User: An aspartate on one strand of the YwpF-like protein from Anoxybacillus pairs with an arginine on a helical minibinder. Here are the sequences.

Target: MKTFKLVALTLLHEQKQDIPLIDGLIINKEDENKQWLIEAYVEQTYRELFTSLKESGATFDALVTISRKTNDPAHVRATVRSITIMSERMSVLMDATLVKRSNLAEVVLEDLVHRGLHGETLLQQFKEHMHTKRG

Starting binder: MNFKSEEEIISYMSKKFGGSIKAMKKFRLALIFHELGEYSFEELVKQAEELIYYFDKGEIDKFDLLDQ

In silico complex, binder last:
């Protein structure tokens, strides 16, 4: 089992949301694993967001940056496993599967189409999602 | 220390380690191993007690959850 530092988290649920991290962990079982465990240590201001995701059982897409903020983000599909309140902060544990790089554009496009976007609005939102992966 | 529940451990450690990102990271990792089923409750208590011991001595870097 190997651990890595999670340095950035962006949720692609309903809209793109950058989640400020106090700290974070990625845990990868190297033995034929296809699943990551992601822990985000965050301020409690995000409690309603993550509680809603957990209670709905929603599967959502996210961009995670590993080790250094300058690294390209990895795309994962995730569910919230648990939320642990730790005084004024909280630890959010997520089960995640790596999405193949070739699928990222498709996932973003499918999400925008499912939300009913089309035409120029669709194009604008698609460009914003693909462009902001760096920031 | 006589921790009777996960909630009691979490409350105590959050207050004690709240000012140390490094100590909190080590505790959060131990808690994750418990949630994964790698640690029983009794094993989590043991890890928490060792964390407290090294933290109180100013030697938190000597604590290693997997011991390699």
């Amino acid at each position: 089992m190997k651990t890595f530092k999670l340095v950035a988290l962006t949720l692609l649920h309903e809209q793109k949301q950058d989640i400020p991290l106090i700290d974070g962990l990625i845990i990868n079982k190297e033995d034929e694993n296809k699943q990551w465990l992601i822990e985000a240590y965050v301020e409690q201001t995000y409690r309603e967001l993550f509680t809603s995701l957990k209670e709905s059982g929603a599967t959502f897409d996210a961009l995670v940056t590993i080790s250094r903020k300058t690294n390209d983000p990895a795309h994962v599909r995730a569910t919230v496993r648990s939320i642990t309140i730790m005084s004024e902060r909280m630890s959010v544990l997520m089960d995640a599967t790596l999405v193949k790089r070739s699928n990222l554009a498709e996932v973003v496009l499918e999400d925008l189409v499912h939300r009913g976007l089309h035409g120029e609005t669709l194009l604008q939102q698609f460009k914003e999602h693909m462009h902001t992966k760096r920031g | 220390m006589n921790f009777k529940s996960e909630e009691e451990i979490i409350s105590y450690m959050s207050k004690k380690f709240g000012g140390s990102i490094k100590a909190m990271k080590k505790f959060r990792l131990a808690l994750i191993f418990h949630e994964l089923g790698e640690y029983s409750f009794e094993e989590l208590v043991k890890q928490a007690e060792e964390l407290i011991y090294y933290f109180d001595k100013g030697e938190i870097d000597k604590f290693d959850l997997l011991d390699q």

How do they meet?

Advisor: The binder's second helix lies across the target's strands. Binder R28 forms salt bridges with that aspartate, target D23, and with target E39, while binder I32 rests on target I27, E39 and L93. All structures and binding effects here are computed, not measured.

User: Each step edits the binder's running best. Choose one label for I21N with L36F: beneficial, detrimental, or neutral.

Advisor: Detrimental, with a large predicted loss. N21 gives up isoleucine's packing on target D23, while the bulkier F36 keeps target L37 and adds M1 and K29. Either edit could be responsible.

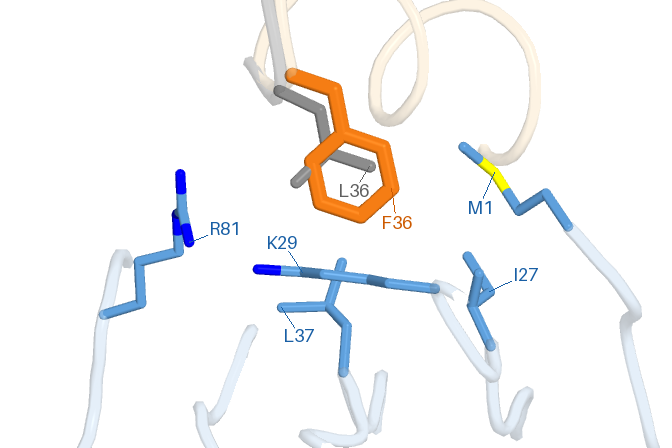
L36F near target M1, K29 and L37, with the old side chain gray, the new orange and target residues blue. Only one of the repeated predictions is pictured each time, with dashes for its possible hydrogen bonds; the description keeps to bonds found in a majority of the models.

User: Thinking about N2E, S14V, F33Y and K46E. Worth it?

Advisor: Not for binding; little change is expected. In the first helix, V14 keeps serine's contact with target M86 and adds S87. Y33 covers target M1 as phenylalanine does, and positions 2 and 46 make no steady contact.

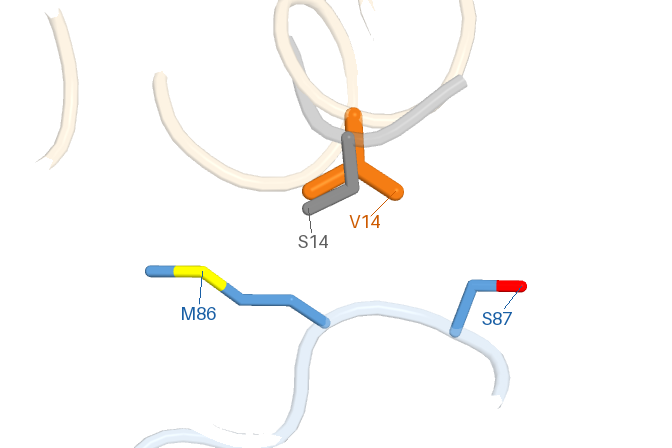
S14V beside target M86 and S87.

User: How does I10H, G18D, M24W and K25N fare against the running best?

Advisor: It fares far worse in prediction, with no reliable placement. In the running best, I10 touches target T84, and M24 lies against target Y41 and M86. Tryptophan might crowd that spot, but the edits can't be separated.

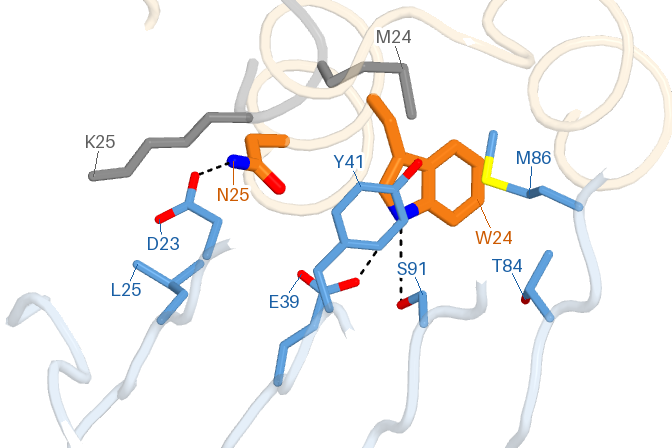
M24W and K25N with target D23, L25, Y41 and M86.

User: What's the verdict on S14A, A30R, F33Y and E35H?

Advisor: Neutral: predicted binding is about unchanged. A14 and Y33 keep their contacts, and R30 finds none. H35 loses glutamate's hold on target S82 and L93, perhaps offset by binder K25 pairing with target D23.

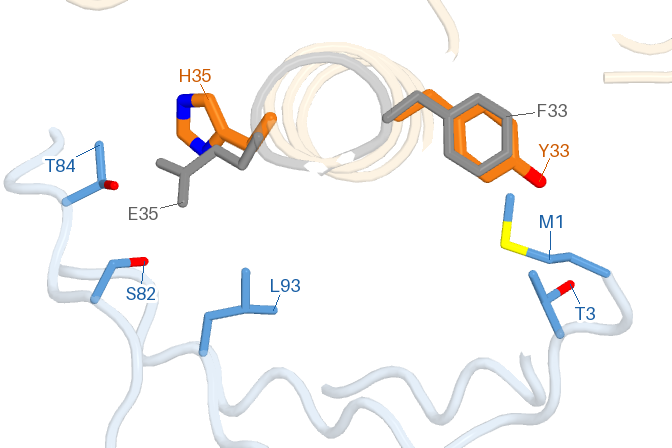
E35H and F33Y with target M1, S82, T84 and L93.

User: Tell me whether K25N, L31V, I32V and E35D affect binding.

Advisor: They seem to: modelled binding weakens sharply. N25 hydrogen-bonds to target D23 but leaves L25, and V31 settles on target M86. The shortened V32 loses target E39, and D35 only grazes the surface. Lost reach is a plausible cause.

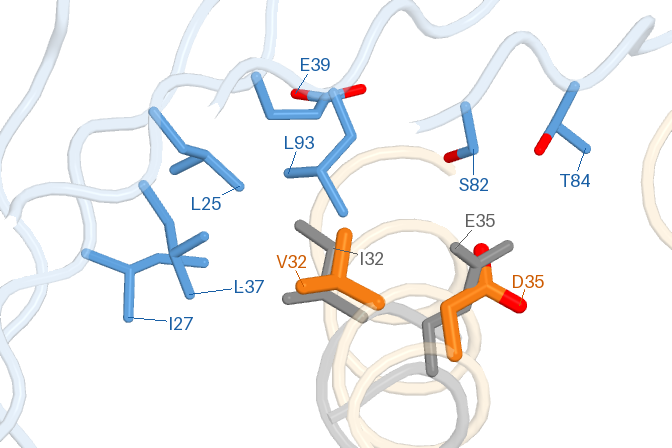
I32V and E35D with target I27, E39, S82 and L93.

User: Do S14F, R28K, F33V and E35D improve binding, or are they a liability?

Advisor: They're a serious predicted liability, leaving the docking uncertain. Lysine keeps R28's charge but lacks the broad guanidinium group that spans target D23 and E39, which may matter.

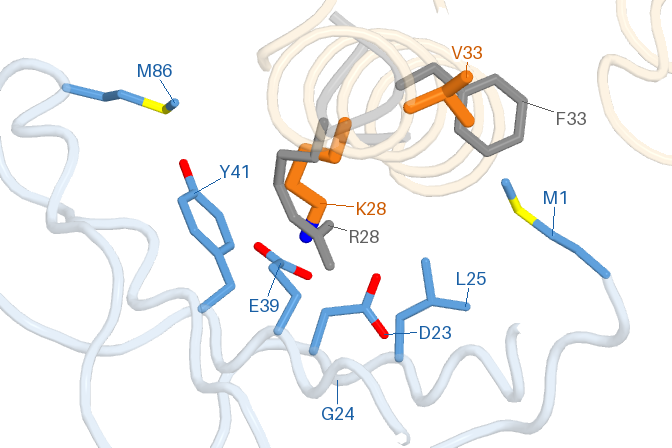
R28K and F33V with target M1, D23, E39 and Y41.

User: Choose a label for S11N with K25R.

Advisor: Beneficial, by prediction, so this becomes the running best. R25 keeps lysine's packing on target L25 and adds a salt bridge to D23, despite the like-charged target K5 nearby. Binder L29 also gains target T3 and I27. Position 11 makes no steady contact, so K25R is the likelier contributor.

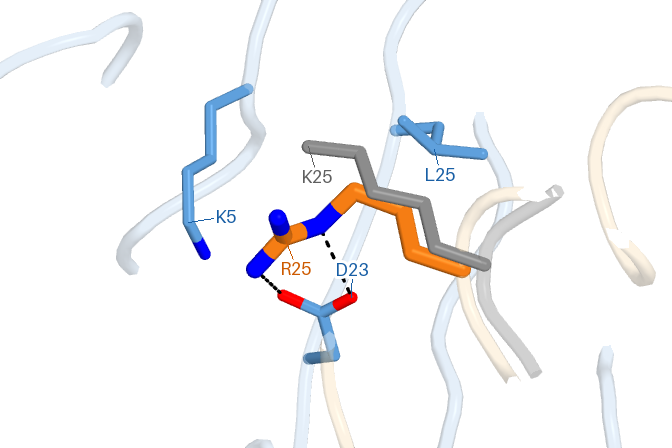
K25R with target K5, D23 and L25.

User: Are F17M, H34Q, E43I and V45S worth it?

Advisor: Probably, yes. A gain is predicted, and these edits carry forward too. None of these positions steadily touches the target, before or after. Binder R28 adds packing on target E39 and binder E35 on target R81, while binder L29 leaves target I27. The contacts don't clearly explain the gain.

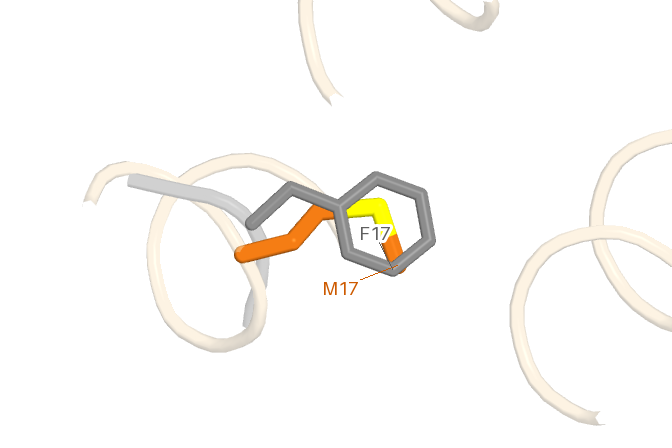
F17M, with no target residue close enough to draw.

User: How does S14R, I21G, R25P and L31W fare?

Advisor: Much worse in the prediction, which finds no convincing arrangement. Glycine removes the side chain lying on target I22 and D23, and proline removes R25's bridging group. Both can also destabilize a helix.

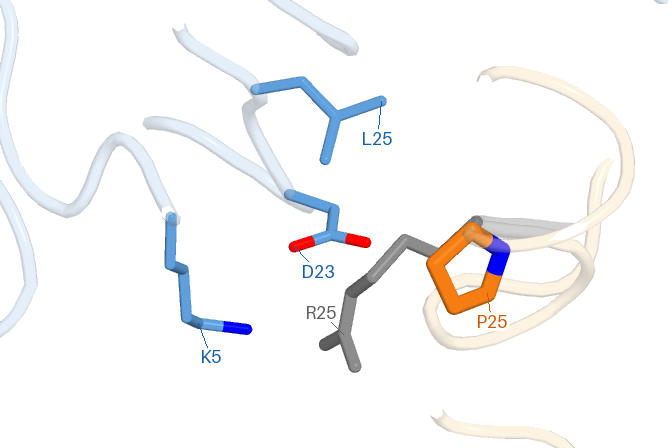
R25P with target K5, D23 and L25.

User: What's the verdict on L29I, E35Q, E38I and Q68M?

Advisor: Neutral, with similar computed binding. Binder I29 keeps target L25 but loses T3. Q35 trades the salt bridge with target R81 and packing on L93 for a hydrogen bond to T84, suggesting its charge is dispensable. In the loops, I38 still touches target M1, and M68 stays clear.

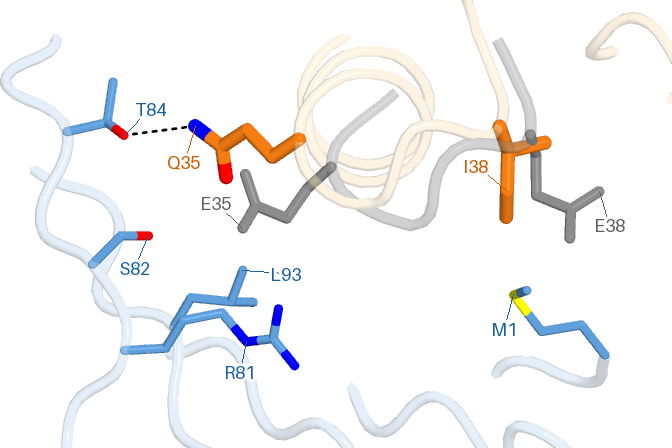
E35Q and E38I with target M1, R81 and T84.

User: Do M24W, R25K, F33Y and E38F affect binding?

Advisor: They seem to: predicted binding drops steeply. K25 still bridges to target D23, and Y33 and F38 retain target M1. However, W24 loses target Y41, and the first helix loses its contacts with target T84 and M86. Tryptophan's bulk may be displacing it.

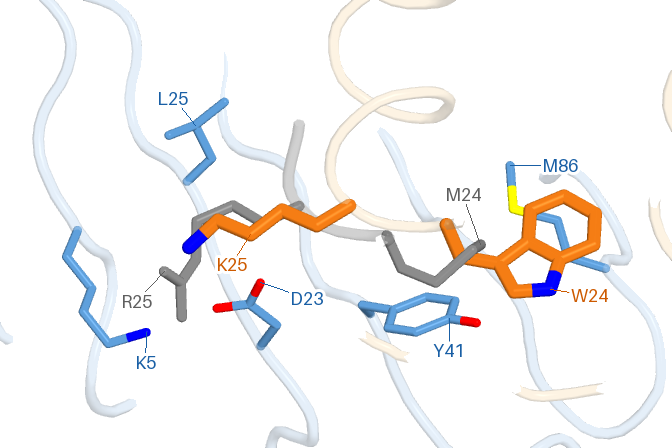
R25K and M24W with target D23, Y41 and M86.

User: Are R25D, R28G, L31V and L36R an improvement or a liability?

Advisor: A major liability in prediction, with no dependable binding position. Both arginines that pair with target D23 disappear, and the new aspartate would likely repel it. R36 also puts charge where leucine covers target M1 and L37.

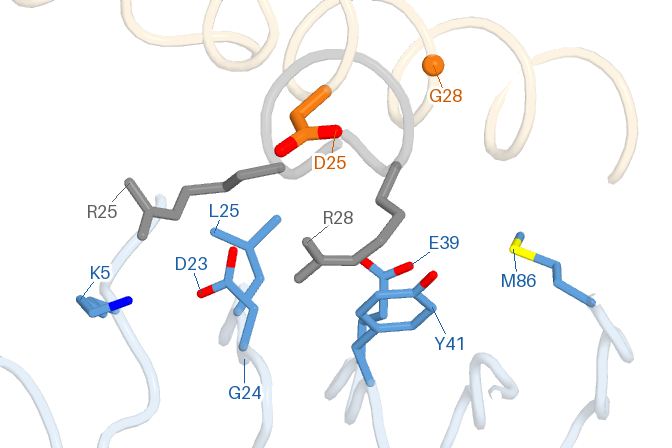
R25D and R28G with target D23, E39 and Y41.

User: Which label fits E6L, M24F, R25A and L29K?

Advisor: Neutral, as modelled. F24 preserves methionine's packing on target Y41 and M86, and L6 stays off the interface. A25 loses the bridge to target D23, while binder K29 keeps leucine's contacts and adds a hydrogen bond to target T3. So R25 appears replaceable, at least in this combination.

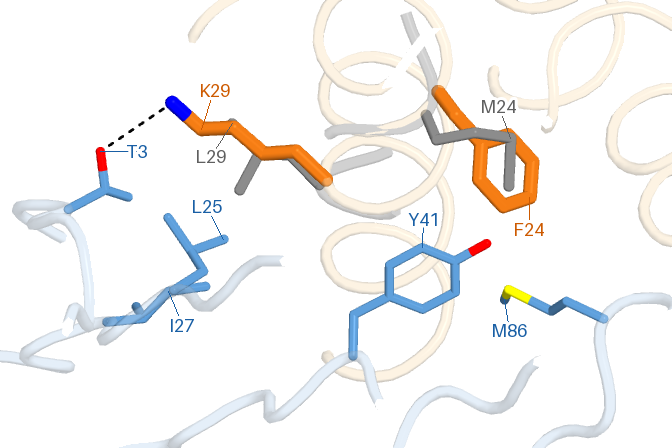
L29K and M24F with target T3, L25, Y41 and M86.

User: Thinking about S14F, M24F, R28L and L36Y. Worth it?

Advisor: Probably not; binding is predicted to fall heavily, and placement is unresolved. Leucine cannot form R28's salt bridges, while F14 and Y36 add bulk at contact positions. M24F, tolerated in the previous step, is less suspect.

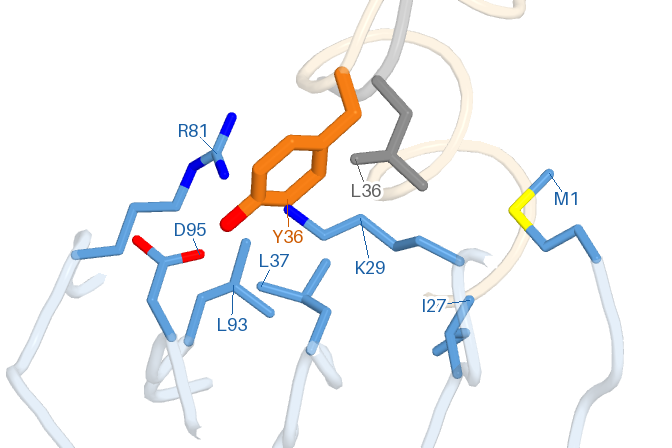
L36Y, laid onto the earlier design's pose, near target M1, K29 and L37.

User: How does I21H, R28K, E35V and E38K fare?

Advisor: It is predicted to fare far worse. K28 still lies against target E39, Y41 and M86 but forms neither salt bridge, suggesting that charge alone is insufficient. H21 also loses target D23, V35 cannot pair with target R81, and K38 keeps target M1.

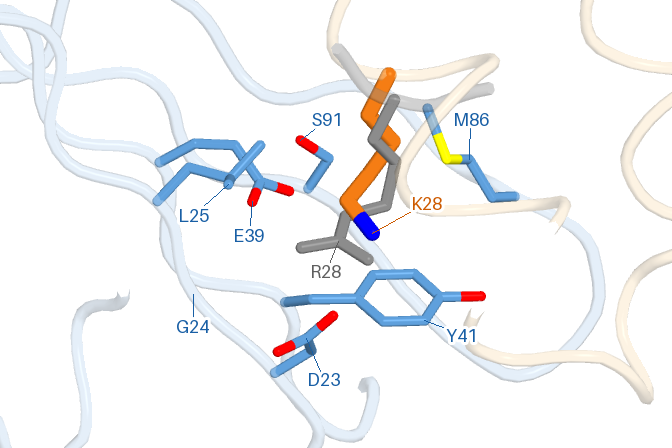
R28K with target D23, E39, Y41 and M86.

User: What's the verdict on G18R with L65F?

Advisor: Neutral; expected binding is much the same. Loop position 18 hydrogen-bonds to target R89 through its backbone, which arginine preserves. Position 65 has no steady contact either way.

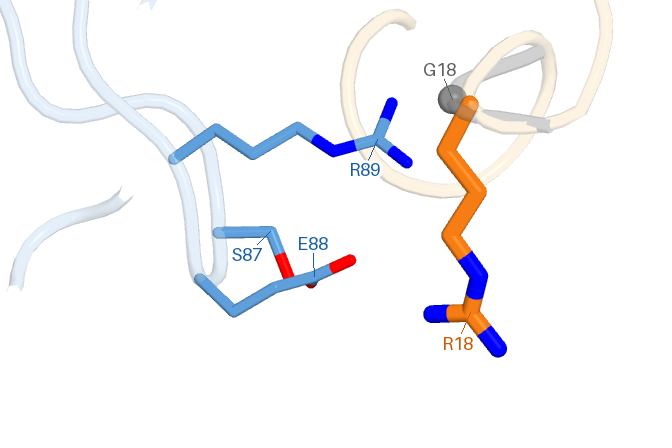
G18R beside target S87, E88 and R89.

User: Tell me whether L29I with I32V affects binding.

Advisor: It seems to: predicted binding weakens greatly, and the binder shifts. Binder I29 loses target T3 and L25, and V32 loses target I27. Since L29I is tolerated in another combination, the shorter side chain at 32 is the stronger suspect.

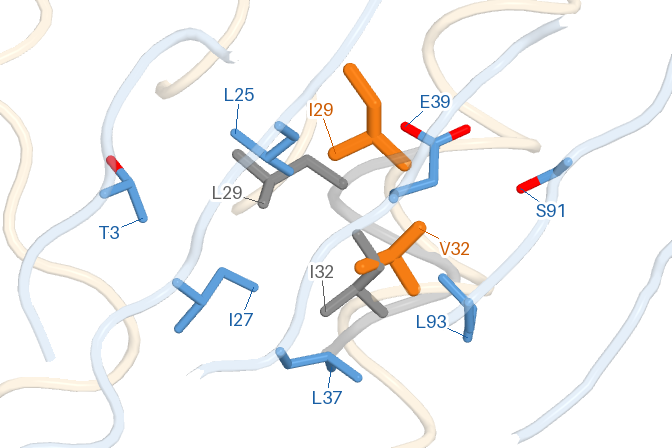
I32V and L29I with target T3, L25, I27 and L93.

User: Which design comes out best overall?

Advisor: The one carrying S11N, K25R, F17M, H34Q, E43I and V45S, which has a confidently modelled interface and is predicted to bind better than the start.

Final binder: MNFKSEEEIINYMSKKMGGSIKAMRKFRLALIFQELGEYSFEILSKQAEELIYYFDKGEIDKFDLLDQ

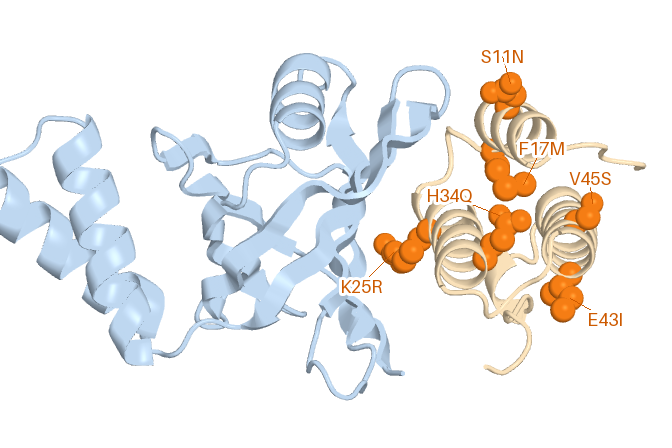
The final complex, target pale blue and binder pale orange, with side chains that differ from the start as orange spheres.

User: What does this target want from a binder?

Advisor: The predictions favor arginine at binder 28, bridging target D23 and E39, and isoleucine at 32, covering target I27 and L93. Around these, they favor I21 against target I22 and D23, methionine or phenylalanine at 24 against target Y41 and M86, and L36 against target M1 and L37. Arginine suits 25 without seeming essential. Small side chains work at 14, and 35 accepts glutamine or histidine.

They disfavor replacing R28, even with lysine, shortening I32, placing tryptophan at 24, or enlarging 14 or 36 with aromatics or arginine. Because every step combines edits, these single-position preferences remain inferences.